# Side-chain replacements in a nanobody against ParB

The target was the chromosome partitioning protein ParB from Paenibacillaceae, possibly a single domain of it.

Target sequence: MSVFTLKSAMEFASNDDIETWIHLVLNGEGDNVGLSKGLKNKKRYWIGPIEIETRCLDRVVGPESHMEYIEDEEWWNHNINQICKRLEDGWDMPPLIAENRNGTLSVRDGNHRLGALQKLNKEKCHIIIWDDGGVENILKF

Starting nanobody: QLQLVESGGGLVQAGGSMRLSCAASRNVADDLMGWHRQAPGKQRELVAKIFLTFTRYADSVKGRFTISRDNTKNTVYLQMNSLKVEDTAVYYCAARDLGINENYWGQGTQVTVSS

The predicted pose of the binder on its target:
Amino acid sequence: MSVFTLKSAMEFASNDDIETWIHLVLNGEGDNVGLSKGLKNKKRYWIGPIEIETRCLDRVVGPESHMEYIEDEEWWNHNINQICKRLEDGWDMPPLIAENRNGTLSVRDGNHRLGALQKLNKEKCHIIIWDDGGVENILKF
Amino acid sequence: QLQLVESGGGLVQAGGSMRLSCAASRNVADDLMGWHRQAPGKQRELVAKIFLTFTRYADSVKGRFTISRDNTKNTVYLQMNSLKVEDTAVYYCAARDLGINENYWGQGTQVTVSS
Repeated sequence: MSVFTLKSAMEFASNDDIETWIHLVLNGEGDNVGLSKGLKNKKRYWIGPIEIETRCLDRVVGPESHMEYIEDEEWWNHNINQICKRLEDGWDMPPLIAENRNGTLSVRDGNHRLGALQKLNKEKCHIIIWDDGGVENILKF
Repeated sequence: QLQLVESGGGLVQAGGSMRLSCAASRNVADDLMGWHRQAPGKQRELVAKIFLTFTRYADSVKGRFTISRDNTKNTVYLQMNSLKVEDTAVYYCAARDLGINENYWGQGTQVTVSS
């Protein structure tokens, strides 16, 4: 059974162990070893998975000129189309991972998946959020 | 659209106890829920909040008030013990839908603590 699924993330979260899941997937099928290493350099405070409207997420990778990480448009479209096909085939897509940056949910893992969700006009997705100072900075009115 | 309806307020003697209820119009298990209060001439202030197992209390009520929830009834509670005259206020239930980043407020219920 693949751990790179929403179901697996939910199981780890129900056992108060979402951080283990995060590092398993980032070092495995999620293939983001750099983020895994960066997350371990200090204590982080996590909530999720929670369901969220996709419009509330800040995508930081893409071909658009304002992106934090600008990608070639042809490469971007290739990756997006592959993910769209996988979603159409019933993939139990794992949650995206975002940093709370003063109320902005900046996607640090899953930018291509977010791009595919946007292309397919998917209104909602699941996300795991971290904050460097504490969950209080996420959980406020 | 989320609607919140408070109940359980009223008049109580100092030292007494009272439980407020907040009925939500939908499942709120994944929402940040809380109680705020506003005394006459004062700013509205947080009393208590709850998200899953996370809870926090204002210093002025710590040890005396307990927030809890019954997700099968879509209801959040505030148990208020050892009430003081300074707890007199209108109490408001609040919800933050983290999924759309929106706050919702009830109409409030009056709590009056007499000496």

The site on ParB included the strand around Ile50 to Glu53 and the C-terminal helix and tail, Val135 to Phe141. Numbering is sequential along each chain and follows no antibody scheme. All structures and outcomes here were computed, so real binding may differ. Each round modified the parent, meaning the best design up to that point.

## 1. R96N

Set against the parent, the R96N variant was predicted to be a far weaker binder. In CDR3, Arg96 had hydrogen-bonded to the backbone of ParB Lys140 and lain against Phe141. With asparagine, the nanobody could not be placed reliably, perhaps because the shorter side chain could not reach the tail.

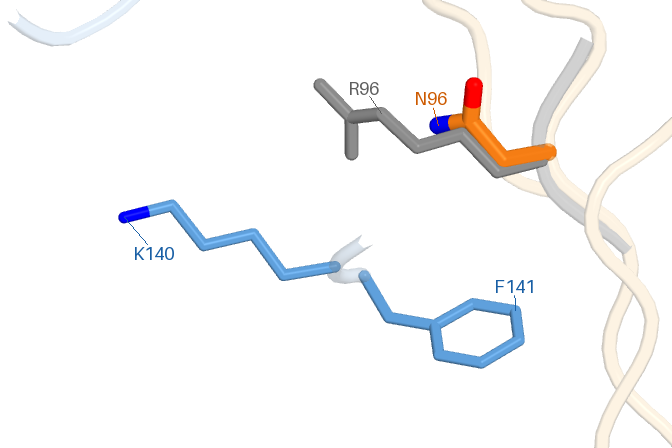
R96N overlaid on the parent's pose, with the old side chain gray, the new one orange, and ParB Lys140 and Phe141 blue. Throughout, dashed lines are the polar contacts of just the one model drawn; the text goes by what most predictions agree on, which may be fewer bonds.

## 2. K49H

Versus the parent, the K49H variant was expected to be the weaker binder. Lys49 in CDR2 had donated a hydrogen bond to the backbone of ParB Leu139. Histidine rested against Leu139 and Phe141 without that bond, suggesting that packing did not make up for the polar contact.

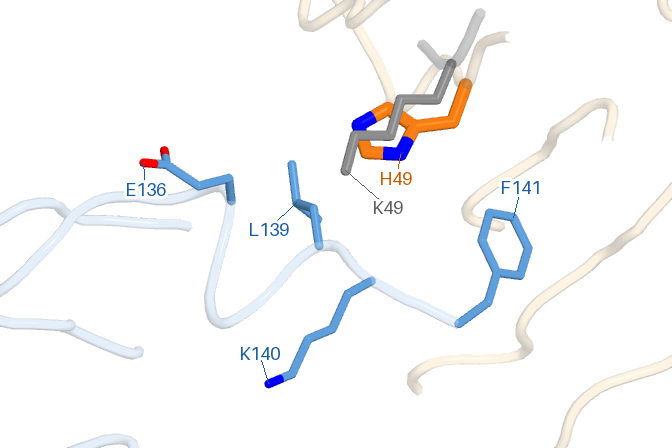
K49H beside ParB Glu136, Leu139, Lys140 and Phe141.

## 3. F54Y+L98F

As modeled, F54Y+L98F appeared to enhance binding, and it became the parent. In CDR2, position 54 kept its contact with ParB Leu139 and exchanged Val135 and Glu136 for Ile47. In CDR3, position 98 moved from ParB Ile50 to Cys56 and Leu105, a nonpolar patch suited to an aromatic ring. The binder's Asp30 also gained a hydrogen bond to the target's Glu53 backbone. Neither replacement could be credited alone.

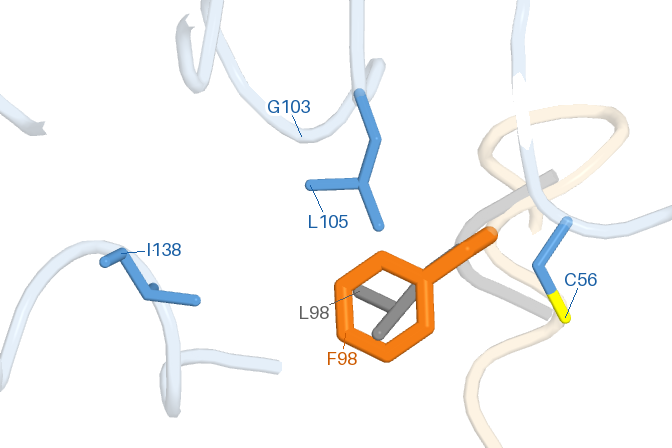
L98F near ParB Cys56 and Leu105, with the earlier binder overlaid on the new pose.

## 4. D30N

With D30N, the binder was predicted to hold the target about as firmly, so the parent stayed. Asp30 in CDR1 had formed a salt bridge with ParB Lys124 but sat near the negative Glu53. Asparagine gave up both the attraction and the repulsion, and hydrogen-bonded to the backbone of ParB Glu51 as well as Glu53. These changes may have canceled out.

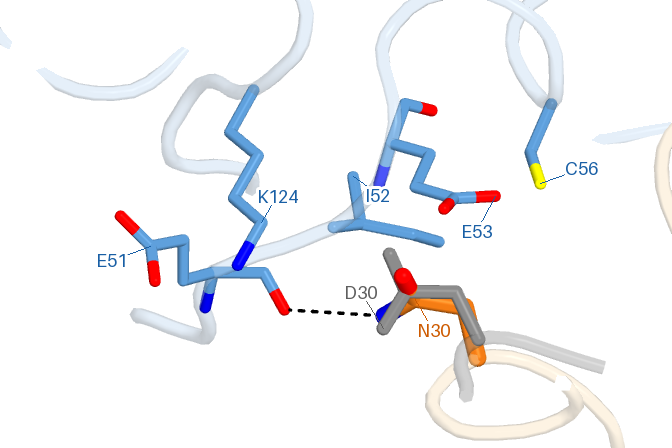
D30N among ParB Glu51, Ile52, Glu53 and Lys124.

## 5. A94M+G99Y

The A94M+G99Y variant was computed to be a much weaker binder than the parent. In CDR3, Ala94 had touched ParB Phe141, while Gly99 had only grazed Arg55 and Cys56. No dependable complex emerged. Crowding at either position was plausible, but the two effects could not be separated.

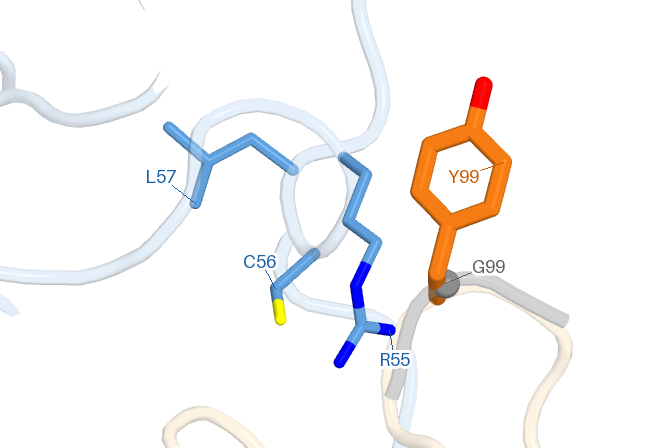
G99Y overlaid on the parent's pose near ParB Arg55, Cys56 and Leu57.

## 6. D30R+R56K

Compared with the parent, D30R+R56K was the weaker binder in the prediction. The binder's Asp30 had paired with ParB Lys124, and Arg56 in CDR2 had paired with ParB Glu136 while leaning on Leu139. Neither new residue kept a consistent contact, and the nanobody shifted. Losing both salt bridges probably contributed, though neither replacement was tested alone.

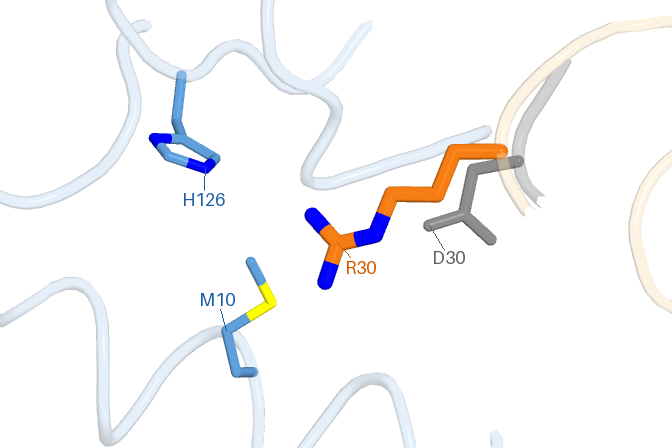
D30R with ParB Met10 and His126, the earlier binder overlaid on the new pose.

## 7. L52G

Modeling indicated that L52G enhanced binding, and it joined F54Y+L98F in the parent. Leu52 in CDR2 had rested on ParB Ile50, whereas glycine made no lasting contact. Nearby, the binder's Lys49 gained a salt bridge with ParB Glu136, and its Phe51 traded ParB Ile52 for Ile47. Removing the side chain may have let the loop settle better, outweighing a lost salt bridge between the binder's Asp31 and ParB Arg55.

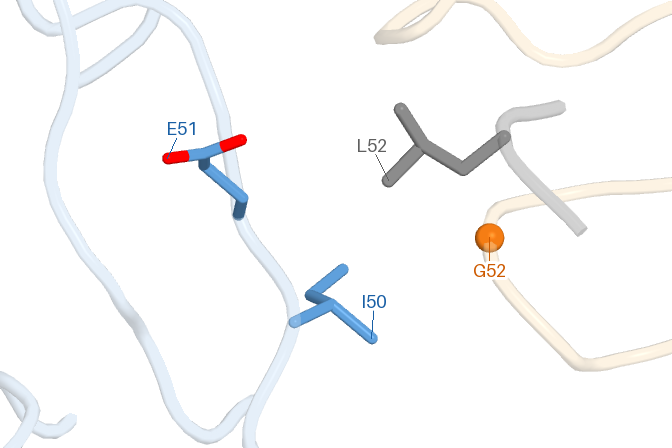
L52G beside ParB Ile50 and Glu51.

## 8. F98A

With F98A, the binder was expected to hold the target far less firmly. Phe98 had nestled against ParB Cys56 and Leu105, but alanine only brushed Cys56. The binder's Asp30 also lost its packing with ParB Ile52. This suggested that a large nonpolar side chain here anchored CDR3.

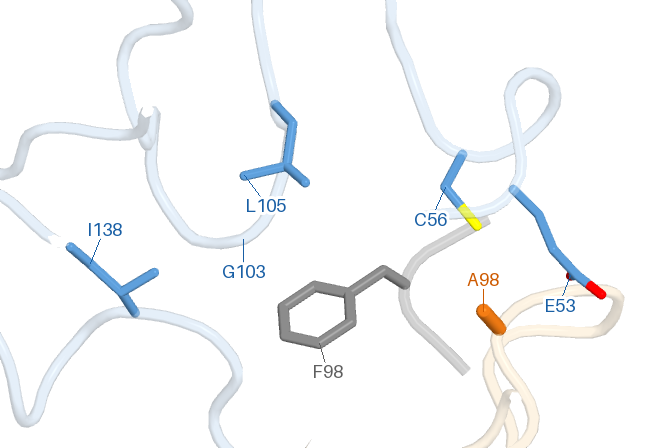
F98A near ParB Cys56, Gly103 and Leu105.

## 9. L32M+G99W

Set against the parent, L32M+G99W was predicted to be a far weaker binder. Met32 in CDR1 touched ParB Leu139, Lys140 and Phe141, as leucine had. Trp99 pressed on ParB Arg55 and Cys56, while the binder lost the salt bridge from Asp97 to ParB Arg55 and the hydrogen bond from Asp30 to the target's Glu53 backbone. Those losses may have mattered, but this round could not assign them to either replacement.

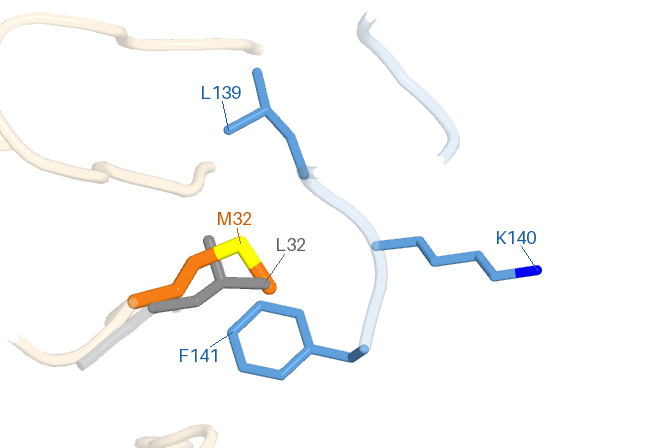
L32M against ParB Leu139, Lys140 and Phe141.

## 10. Y54R

Versus the parent, Y54R was computed to be much the weaker binder. Tyr54 had covered ParB Ile47 and Ile50 and hydrogen-bonded to the Gly48 backbone. Arginine retained only the Ile47 contact, and the binder's Phe51 came away from that residue. A flexible, charged side chain seemed poorly suited to this nonpolar surface.

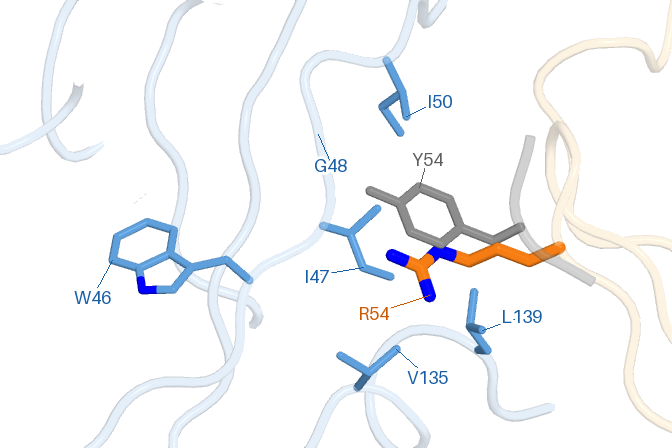
Y54R near ParB Ile47, Gly48 and Ile50.

## 11. R26E

In the model, R26E appeared to leave binding essentially unaffected, and it was not kept. Arg26 in CDR1 had been close to the similarly charged ParB Arg55. Glutamate removed that repulsion but found no stable partner, suggesting a peripheral position where charge mattered little.

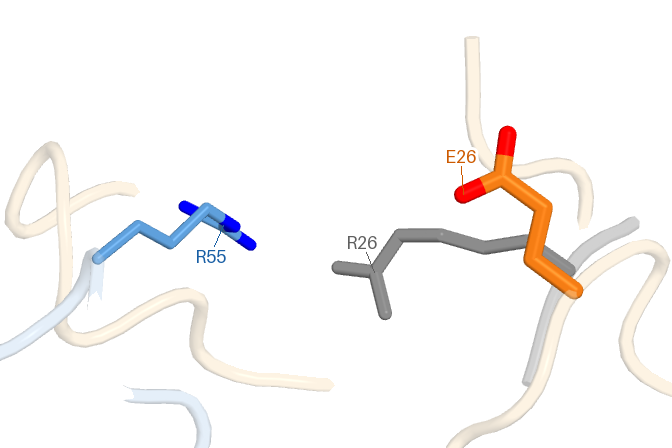
R26E with ParB Arg55.

## 12. R56S+G99A

With R56S+G99A, the binder's predicted hold on the target was far less firm. Ser56 hydrogen-bonded to ParB Glu136 but lacked arginine's salt bridge and its packing against Glu136 and Leu139. Ala99 made contact with ParB Arg55. The cost could have come from losing the arginine, losing glycine's flexibility, or both.

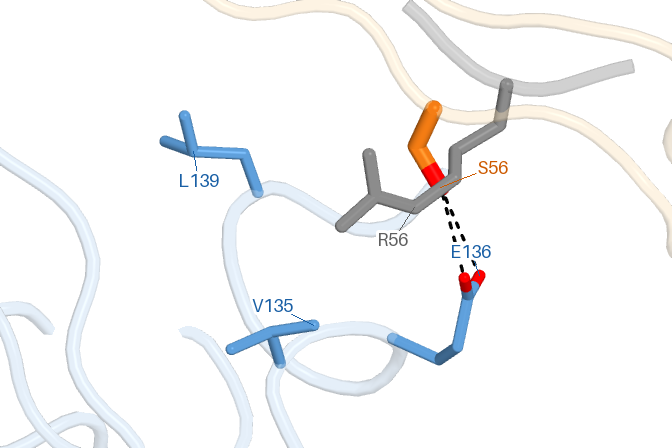
R56S beside ParB Val135, Glu136 and Leu139.

## 13. D30N

The D30N variant, set against a parent now carrying L52G, was predicted to be a stronger binder and was carried forward. Aspartate had paired with ParB Lys124 while lying near both Glu51 and Glu53. Neutral asparagine avoided those like charges and hydrogen-bonded to Lys124 and to the side chain and backbone of Glu51. The Glu51 repulsion had appeared only with L52G, which may explain why the same replacement made little difference in round 4.

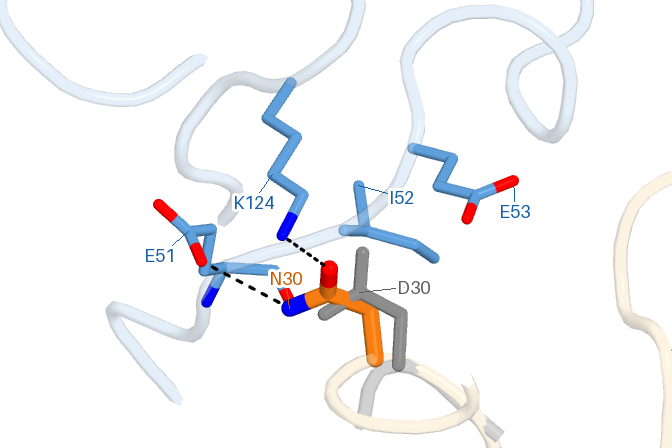
D30N with ParB Glu51, Ile52, Glu53 and Lys124.

## 14. G99W

Relative to the parent, G99W was expected to be the weaker binder. Where glycine had scarcely met the target, tryptophan lay against ParB Arg55. The binder's Asp97 lost its salt bridge to that arginine, as in round 9, and its Asn101 lost a hydrogen bond to the ParB Asn102 backbone. Bulk here seemed to disrupt neighboring CDR3 contacts.

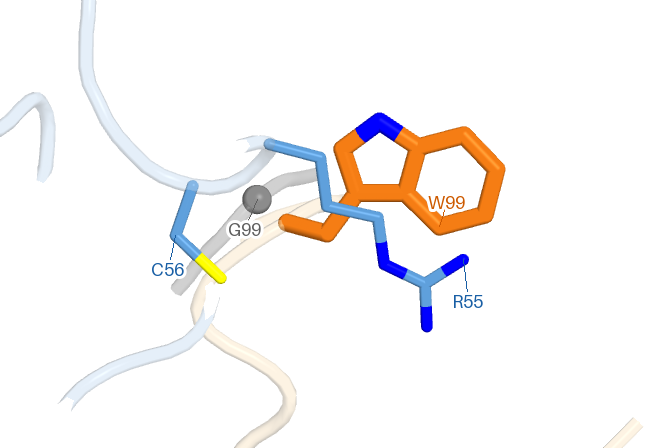
G99W beside ParB Arg55 and Cys56.

## 15. A94W+R96T

As modeled, A94W+R96T appeared to impair binding severely. Both original residues had touched ParB Phe141, and Arg96 had hydrogen-bonded to the target's backbone at Gly103, Ile138 and Lys140. The variant had no trustworthy placement. Losing arginine might have been enough, given round 1, so the effect of tryptophan remained unknown.

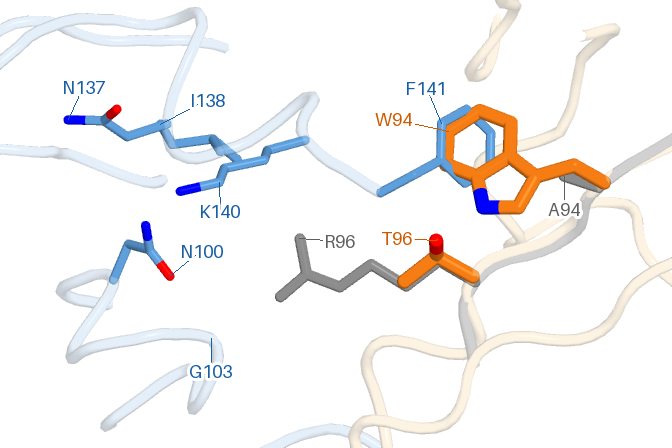
A94W+R96T overlaid on the parent's pose near ParB Gly103, Ile138, Lys140 and Phe141.

## The resulting design

The best design carried D30N+L52G+F54Y+L98F. It was predicted to bind far better than the starting nanobody, with a confidently modeled interface.

Final sequence: QLQLVESGGGLVQAGGSMRLSCAASRNVANDLMGWHRQAPGKQRELVAKIFGTYTRYADSVKGRFTISRDNTKNTVYLQMNSLKVEDTAVYYCAARDFGINENYWGQGTQVTVSS

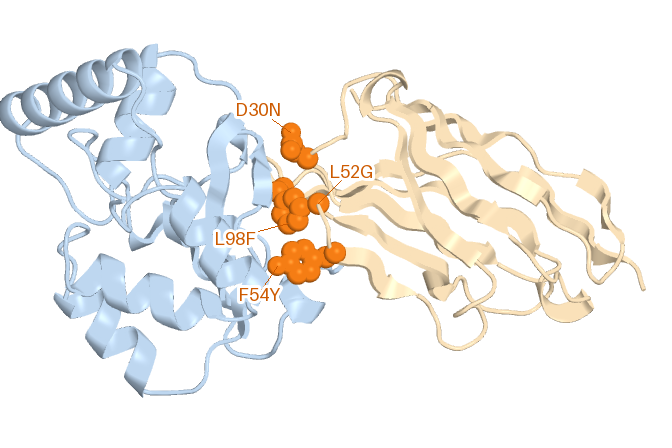
The whole final complex, with ParB pale blue, the nanobody pale orange and the side chains that differ from the start as orange spheres.

## What the predictions favored

The predictions favored enclosing the ParB tail, especially Phe141, with the binder's Leu32, His36, Leu46, Ala94 and Asn103. Long, positive side chains supplied polar contacts there: Arg96 reached the tail's backbone, Lys49 reached both backbone and Glu136, and Arg56 also paired with Glu136. The evidence for keeping Leu32, Arg56 and Ala94 came only from paired replacements.

Aromatic residues suited the nonpolar patches, with the binder's Tyr54 on ParB Ile47 and Ile50, and its Phe98 on ParB Ile52, Cys56 and Leu105. Glycine was preferred to leucine at binder position 52. With that glycine present, neutral Asn30 suited the mixed charges of ParB Glu51, Glu53 and Lys124.

The predictions argued against shortening the binder's Lys49 or Arg96, trimming Phe98, putting a positive charge at position 54, or adding bulk at Gly99, where tryptophan's extra packing came at the expense of nearby polar contacts.